# Minibinder recognition of a louse thioredoxin domain protein

The target was thioredoxin domain-containing protein 17 from Phthiraptera.

Target sequence: MVTEVHVDGYDALNELLHSLNPETKLVLYFAGQVNDKGENWCPDCQAAEPIVKEVLEECSKKNFTFIHVSVGSREEWKDPNCKFRTDERFKLTSVPTLIKFHSVERLNDIECQDKENIRMLFEDL

Starting binder: NDADDADDVGLNDEEIVEMVRRMFKTFLTDASIVAPLAVKEGLQAGLSPEEIVAQTQKDLRELARLFKKRLAHKIRRARQ

Computed backbone of the complex, before any changes:
Amino acid sequence: MVTEVHVDGYDALNELLHSLNPETKLVLYFAGQVNDKGENWCPDCQAAEPIVKEVLEECSKKNFTFIHVSVGSREEWKDPNCKFRTDERFKLTSVPTLIKFHSVERLNDIECQDKENIRMLFEDL
Amino acid sequence: NDADDADDVGLNDEEIVEMVRRMFKTFLTDASIVAPLAVKEGLQAGLSPEEIVAQTQKDLRELARLFKKRLAHKIRRARQ
């Protein structure tokens, strides 16, 4: 069973990561903020969302935590001092980004839109 | 910004080489994040220089293994 969690912003992500059991298998999905109508300011996030959701639904027998991280507004994301860009654990250059935490495995915005790339990311979880 | 699965199908040789060039640029970007992070974490954990080098090498080998899998997938798809 995959546990899905949503956090908004860098501080909330850090608090969650500090509270989790270090042995918890984690995937982080970084995406733009969604407005009240469910619209993401990021077109690549709009394209990737249904693909990521489809692959997550294929994972009913797997046991990991999937954390949906909002990086905030477009203005917050475009700030070069955005902590998601500067934090060495993340060093984001694009959204969406998938990171298998405690692994070298990550997918950039284009890679997140290929269903097989996401399946490969989840394969060993 | 268009990620249609059909975009990488039926590519000629020149198009395949350019696809691989773009994939390799992404690999280099990933390595530029992975290797310094491995070193930083090793330093914070108090690892010896030899242990830090070994861990960094292990992480880069895994990244290369993953690149190989993605490359195989993309070439197979491009030839469909």
């Amino acid at each position: 069973m995959v546990t899905e969690v949503h956090v908004d912003g860098y501080d909330a992500l850090n608090e969650l990561l500090h509270s989790l059991n270090p042995e918890t298998k984690l995937v982080l999905y970084f995406a733009g903020q969604v407005n009240d109508k469910g619209e993401n300011w990021c077109p690549d996030c709009q394209a990737a969302e249904p693909i990521v959701k489809e692959v997550l639904e294929e994972c009913s027998k797997k046991n990991f935590t999937f954390i949906h991280v909002s990086v905030g507004s477009r203005e917050e994301w475009k700030d070069p001092n955005c902590k998601f860009r500067t934090d060495e654990r993340f060093k984001l250059t694009s959204v969406p980004t998938l990171i298998k935490f405690h692994s070298v495995e990550r997918l950039n915005d284009i890679e997140c839109q290929d269903k097989e790339n996401i399946r490969m990311l989840f394969e060993d979880l | 910004n268009d990620a249609d699965d059909a975009d990488d199908v039926g590519l000629n040789d020149e198009e395949i080489v350019e696809m691989v060039r773009r994939m390799f640029k992404t690999f280099l970007t990933d390595a530029s994040i992975v290797a310094p992070l491995a070193v930083k974490e090793g330093l914070q954990a108090g690892l010896s220089p030899e242990e830090i080098v070994a861990q960094t090498q292990k992480d880069l080998r895994e990244l290369a293994r993953l690149f190989k899998k993605r490359l195989a997938h993309k070439i197979r798809r491009a030839r469909q």

All structures and effects on binding described here were computed from a model's assessment of the interface, and none was measured.

## Round 1: A3H+D5Y+L37H

Leu37, in the binder's first helix, packed against target loop residues Glu88 and Arg89. In the binder's N-terminal loop, Ala3 had no steady contact and Asp5 grazed the target's Gln113 and Asp114.

Predicted affinity decreased, and the starting design remained the parent sequence. His37 kept only the Arg89 contact, His3 found no partner, and Tyr5 merely brushed Asp114. A polar ring may have fitted the aliphatic stems of the target side chains less well than leucine, although the three changes could not be separated.

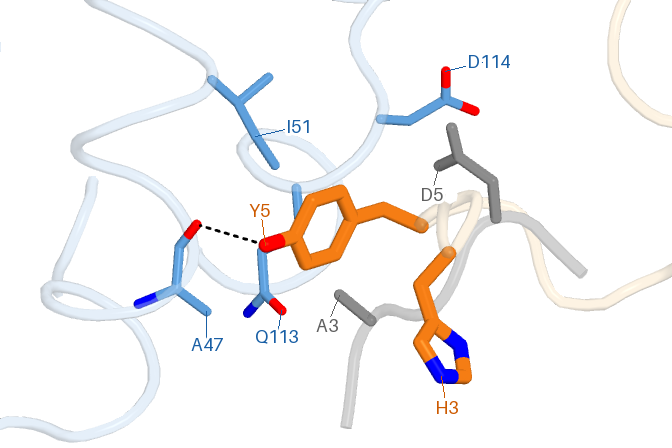
D5Y and A3H are shown with target Ala47, Ile51, Gln113 and Asp114, with old side chains in gray, new ones in orange and target residues in blue. Here and below, any dashes link polar atoms that lie close in one sampled model; the text counts only contacts that most of the models share.

## Round 2: L37H+E62K+L63Y

Histidine again replaced the binder's Leu37, this time with changes to Glu62 and Leu63 in the second helix, both of which lay against target Val104.

The variant was expected to be a far weaker binder and was discarded. It could not be placed reliably on the target, leaving its contacts unknown. Reversing a charge and adding a bulky phenol beside one small valine may have compounded any cost at position 37.

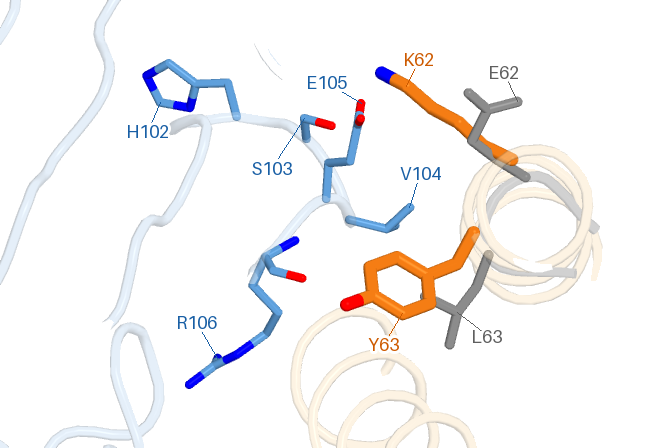
E62K and L63Y are overlaid on the parent's pose with target His102, Ser103, Val104, Glu105 and Arg106.

## Round 3: N1Q+L37E+K40Q

The binder's Asn1 had no lasting contact. Its Leu37 and Lys40 both packed on target Glu88, and the lysine also formed a salt bridge with it.

Predicted affinity fell sharply, so the parent sequence stood. No convincing binding geometry emerged. The changes removed a positive charge and added a negative one beside Glu88, plausibly turning attraction into repulsion.

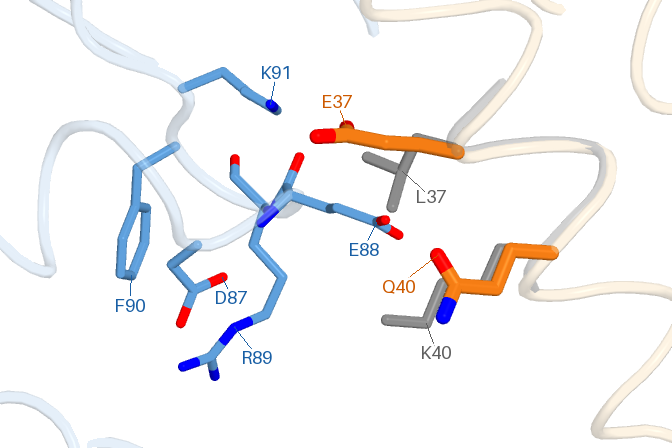
L37E and K40Q are superimposed on the parent's pose with target Asp87, Glu88, Arg89, Phe90 and Lys91.

## Round 4: A3P+K40L+K74I

Two binder lysines were replaced: Lys40, paired with target Glu88, and Lys74, paired with target Asp114. The binder's Ala3 had no steady partner.

These changes were expected to reduce affinity greatly and were dropped. The position of the binder became uncertain. Neither leucine nor isoleucine can pair with a carboxylate, so the loss of both salt bridges was a likely cause.

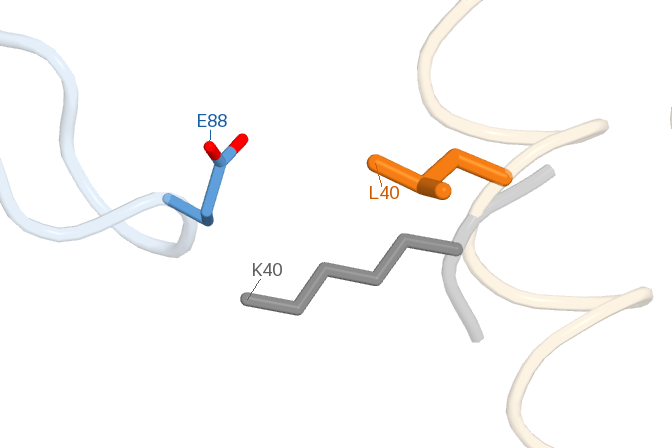
K40L is shown beside target Glu88.

## Round 5: I33F+K40A+Q44A

In the binder's first helix, Ile33 rested on target Lys91 and Arg106, Lys40 paired with target Glu88, and Gln44 made no regular contact.

A much weaker binder was predicted, and the parent sequence was retained. The model found no dependable arrangement for the complex. Alanine could not supply the charge or reach of Lys40, and the phenyl ring at position 33 may also have been hard to accommodate.

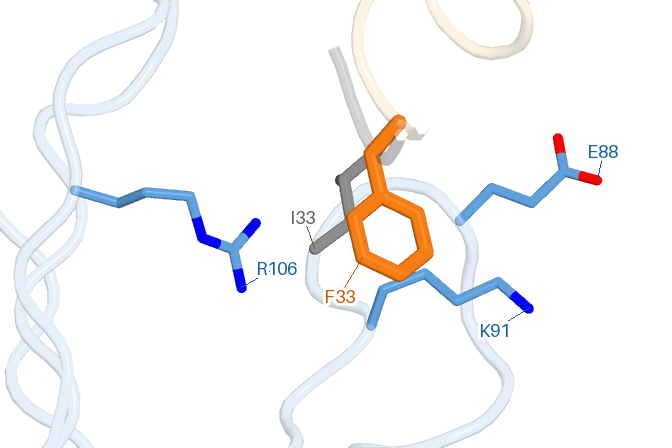
I33F is laid onto the parent's pose with target Glu88, Lys91 and Arg106.

## Round 6: A3L+D30S+R70K

The binder's Asp30 packed on target Arg106 but lay near the like charge of target Glu111. Binder Arg70 formed a salt bridge with Glu111 and a hydrogen bond to the Arg106 backbone, while Ala3 had no stable contact.

Predicted affinity dropped steeply, and the changes were set aside. The binding mode was unresolved. Lysine preserved the charge at position 70 but perhaps could not serve both of arginine's partners, and serine may have been too short to pack on Arg106.

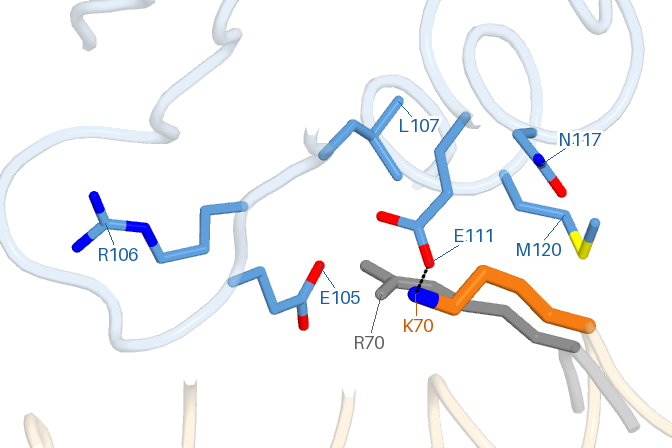
R70K is shown with target Glu105, Arg106, Leu107, Glu111, Asn117 and Met120.

## Round 7: N1L+D2L+V34L

The binder's Val34 sat against target Val104, whereas its terminal Asn1 and Asp2 had no consistent partners.

This combination was expected to reduce affinity severely and was not kept. No trustworthy complex was obtained. Only position 34 had been in the interface, which suggested that the longer leucine crowded Val104, though an effect of the more hydrophobic terminus could not be excluded.

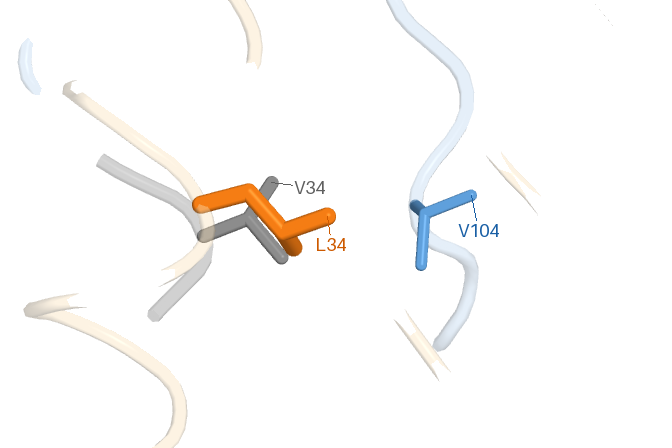
V34L is shown against target Val104.

## Round 8: T26N+K40R+R70L

The binder's Thr26 only skimmed target Asn108 and Glu111. Its Lys40 paired with target Glu88, and its Arg70 engaged target Glu111 and the Arg106 backbone.

The variant was expected to be a stronger binder and became the parent sequence. Asn26 hydrogen-bonded to both Asn108 and Glu111, Arg40 preserved the packing and salt bridge with Glu88, and Leu70 settled against target Leu107 and Asn117. Elsewhere in the binder, His73 gained packing on target Asp114, Ile33 lost touch with Arg106, and Asp30 was no longer close to Glu111.

The changes may have been complementary, with asparagine taking over as the partner of Glu111 while leucine covered nonpolar surface. None could be credited alone.

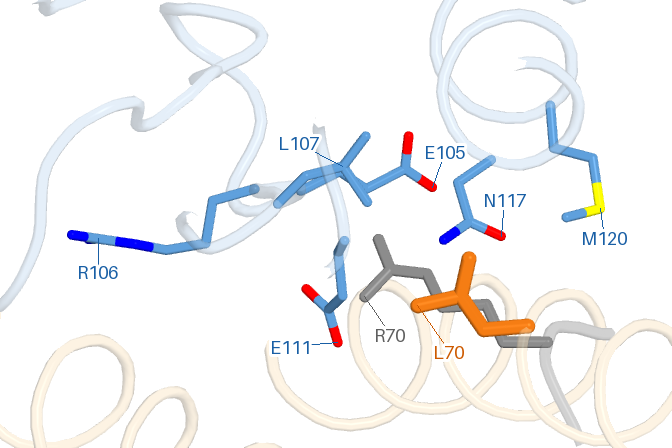
R70L is shown among target Glu105, Arg106, Leu107, Glu111, Asn117 and Met120.

## Round 9: L66W

Leu66, in the binder's second helix, packed only on target Glu105.

Predicted affinity increased, and tryptophan was carried forward. Trp66 kept the Glu105 contact, reached target Leu107, Met120 and Leu121, and hydrogen-bonded to the backbone of target Arg106. Binder Lys69 lost its packing on Met120, while Lys74 regained its salt bridge to target Asp114.

Here the gain belonged to a single change. The indole apparently suited the site in two ways: its broad ring covered a hydrophobic patch that leucine had not reached, and its NH could donate a bond to the main chain.

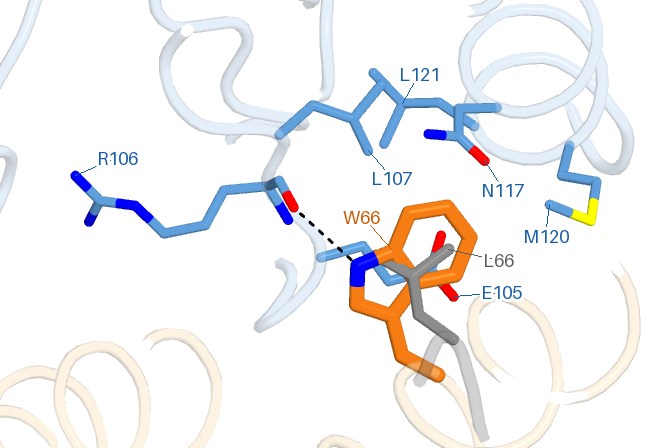
L66W is shown with target Glu105, Arg106, Leu107, Asn117, Met120 and Leu121.

## Round 10: D4S+V9E+H73R

The binder's His73 hydrogen-bonded to target Asp114 and packed on Asp114, Glu116 and Met120. Binder loop residues Asp4 and Val9 had no steady contacts.

The changes were expected to reduce affinity, leaving the parent sequence in place. Arg73 formed a salt bridge with Asp114, added a hydrogen bond to target Asn117, and still packed on Glu116 and Met120. Ser4 grazed target Gln113, and Glu9 found no partner. These seemingly favorable contacts did not explain the decline.

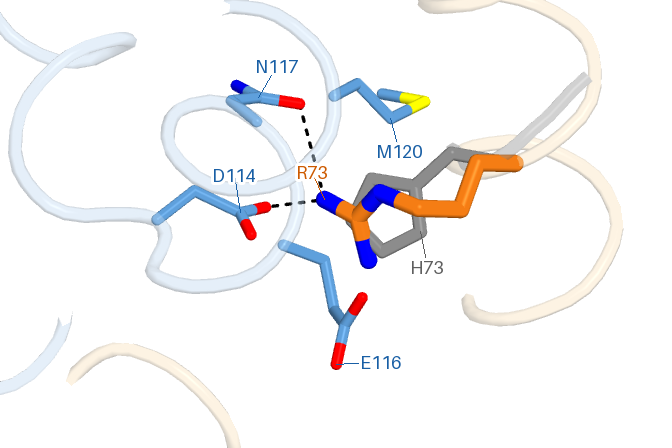
H73R is shown with target Asp114, Glu116, Asn117 and Met120.

## Round 11: E15Q+D30N+K74A

By now the binder's Asp30 packed on target Arg106, formed a salt bridge with it, and hydrogen-bonded to target Asn108. Binder Lys74 paired with target Asp114, and Glu15 had no regular contact.

This set was expected to enhance affinity and was adopted as the parent sequence. Asn30 retained only the packing on Arg106, and neither Gln15 nor Ala74 engaged the target, but binder Arg77 took over the salt bridge to Asp114. The contacts alone did not account for the gain. Removing two acidic groups may have eased the approach to a target surface rich in carboxylates.

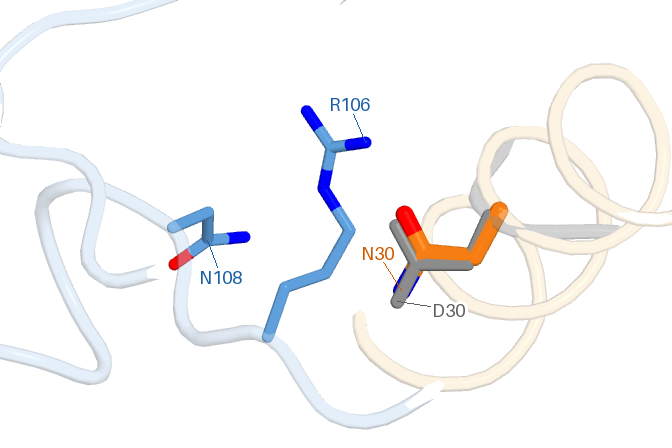
D30N is shown beside target Arg106 and Asn108.

## Round 12: A3G+L70I+R77V

The binder's Leu70 packed on target Leu107 and Asn117, its Arg77 paired with target Asp114, and its Ala3 had no lasting partner.

A weaker binder was predicted, so the parent sequence was kept. Ile70 touched only Leu107, while Gly3 and Val77 made no steady contacts. Binder Asn26 lost its hydrogen bond to target Asn108, although Lys69 gained a salt bridge with target Glu123. Isoleucine branches closer to the backbone than leucine and may have fitted less well, but its effect was not isolated.

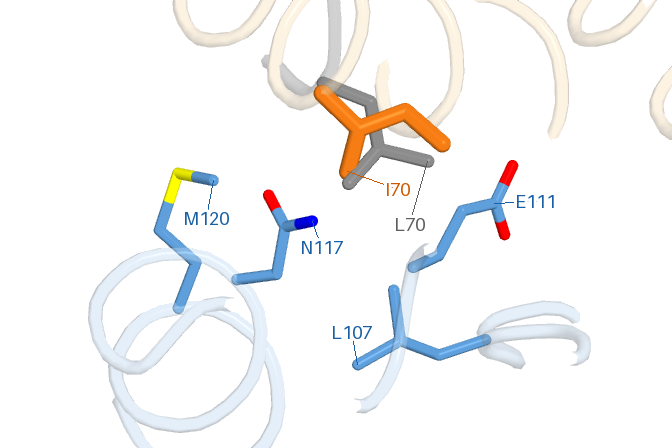
L70I is shown with target Leu107, Glu111, Asn117 and Met120.

## Round 13: R40W+E62Q+L70D

In the binder, Arg40 paired with target Glu88, Glu62 lightly touched target Val104, and Leu70 lay on target Leu107 and Asn117.

Predicted affinity decreased drastically, and the variant was abandoned. It had no well-defined placement. Tryptophan could not maintain the salt bridge, and aspartate would have put a charge against Leu107 and near target Glu111; either could have been damaging.

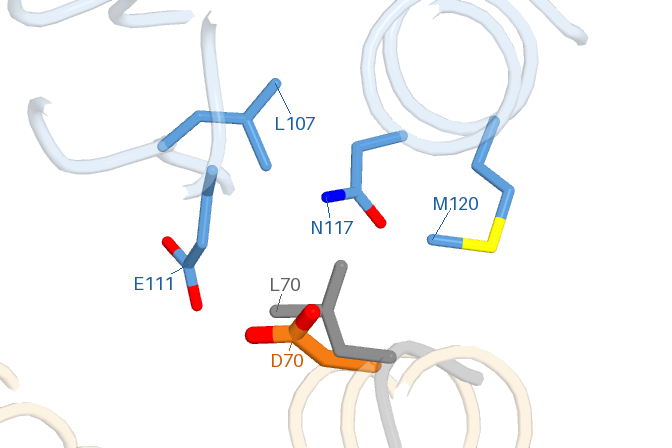
L70D is shown amid target Leu107, Glu111, Asn117 and Met120.

## Round 14: A3G+D5N+R77E

The binder's Arg77 formed a salt bridge with target Asp114, its Asp5 brushed target Gln113, and its Ala3 had no stable contact.

Predicted affinity was essentially unchanged, and the parent sequence stayed. Gly3 and Asn5 had no steady partners, and Glu77 placed a like charge near Asp114. Tolerance of this reversal suggested that the salt bridge contributed little, perhaps because it lay at the edge of the interface. It also made L70I the likelier cause of the decline in round 12.

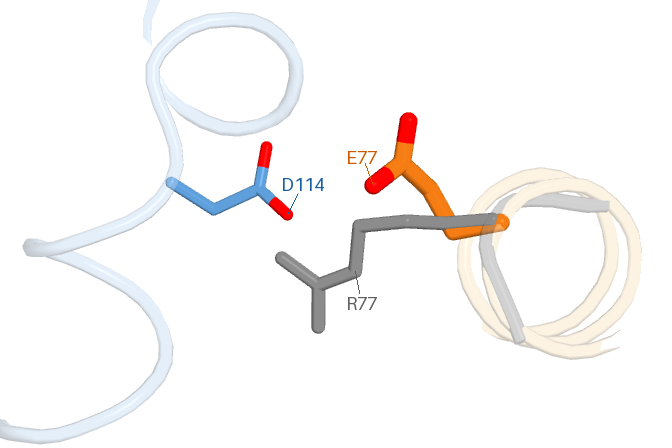
R77E is shown beside target Asp114.

## Round 15: L37F+D59Y+L63I

The binder's Leu37 packed on target Glu88, while its Asp59 and Leu63 both rested on target Val104.

These changes were expected to reduce affinity and were not retained. Phe37 made no steady contact. Tyr59 and Ile63 still packed on Val104, joined by binder Glu62, but the distant Asn26 lost its hydrogen bonds to both target Asn108 and Glu111. The altered shapes may have shifted the binder enough to disturb these direction-sensitive bonds.

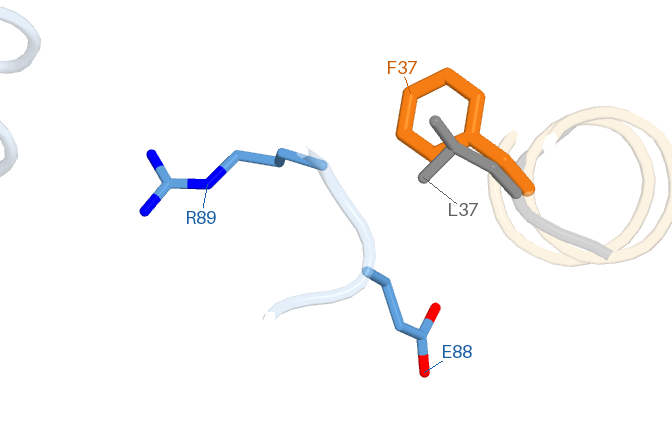
L37F is shown with target Glu88 and Arg89.

## Round 16: I33E

Ile33, in the binder's first helix, packed on target Lys91.

With this single change, predicted affinity decreased, and isoleucine was kept. Glu33 still packed on Lys91 but formed no salt bridge with it. The site probably favored nonpolar contact with the lysine's hydrocarbon stem, so a carboxylate may have given up hydration without gaining a partner.

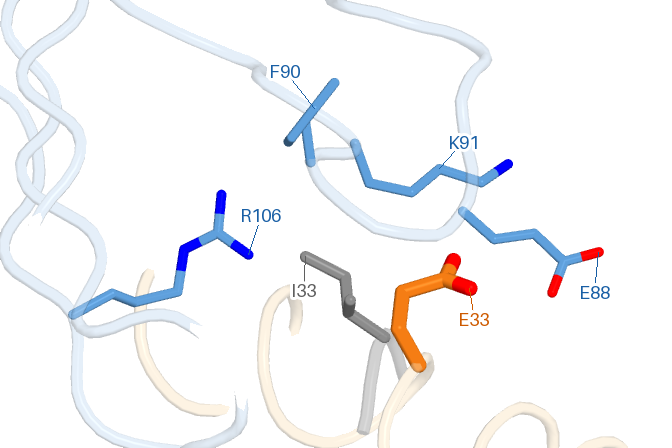
I33E is shown with target Glu88, Phe90, Lys91 and Arg106.

## The resulting design and the target's preferences

The best design came from round 11 and carried E15Q+T26N+D30N+K40R+L66W+R70L+K74A. It was expected to be a far stronger binder than the starting design, and its interface was modelled with confidence.

Final binder: NDADDADDVGLNDEQIVEMVRRMFKNFLTNASIVAPLAVREGLQAGLSPEEIVAQTQKDLRELARWFKKLLAHAIRRARQ

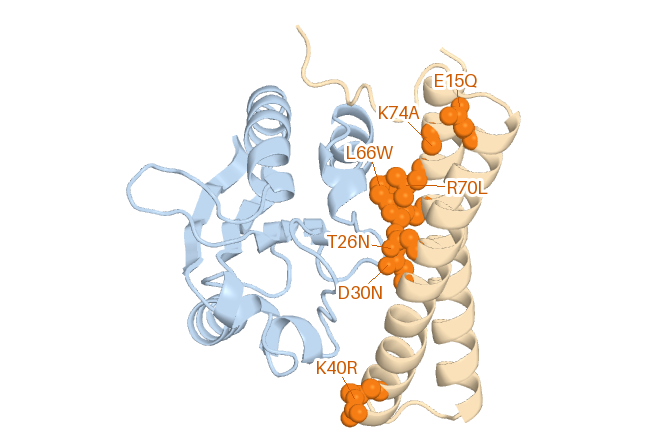
The whole final complex is shown with the target in pale blue, the binder in pale orange and side chains that differ from the start as orange spheres.

On the binder's second helix, the predictions favored tryptophan at position 66, covering target Leu107, Met120 and Leu121 while bonding to the Arg106 backbone. This was the only gain traced to one change. Beside it, they favored leucine at 70 and histidine at 73, the latter bonded to target Asp114. Charge at 77 appeared to matter little, and the lysine at 74 proved dispensable in the modelled design.

On the first helix, they favored neutral amides at 26 and 30, facing target Asn108 and Glu111 and target Arg106, respectively. Aliphatic side chains were preferred at 33, against target Lys91, and at 37, against target Glu88. Position 40 appeared to need a long, positive side chain for Glu88, since every variant without one had much lower predicted affinity. Target Val104 was best accommodated by the original binder residues Val34, Asp59 and Leu63.

The predictions argued against glutamate at 33 and, less certainly because the changes came in groups, against acids at 37 or 70, rings at 37, isoleucine at 70 and extra bulk around Val104. Changes in the binder's N-terminal loop produced no firm contacts, and additional polar bonds did not by themselves ensure higher predicted affinity.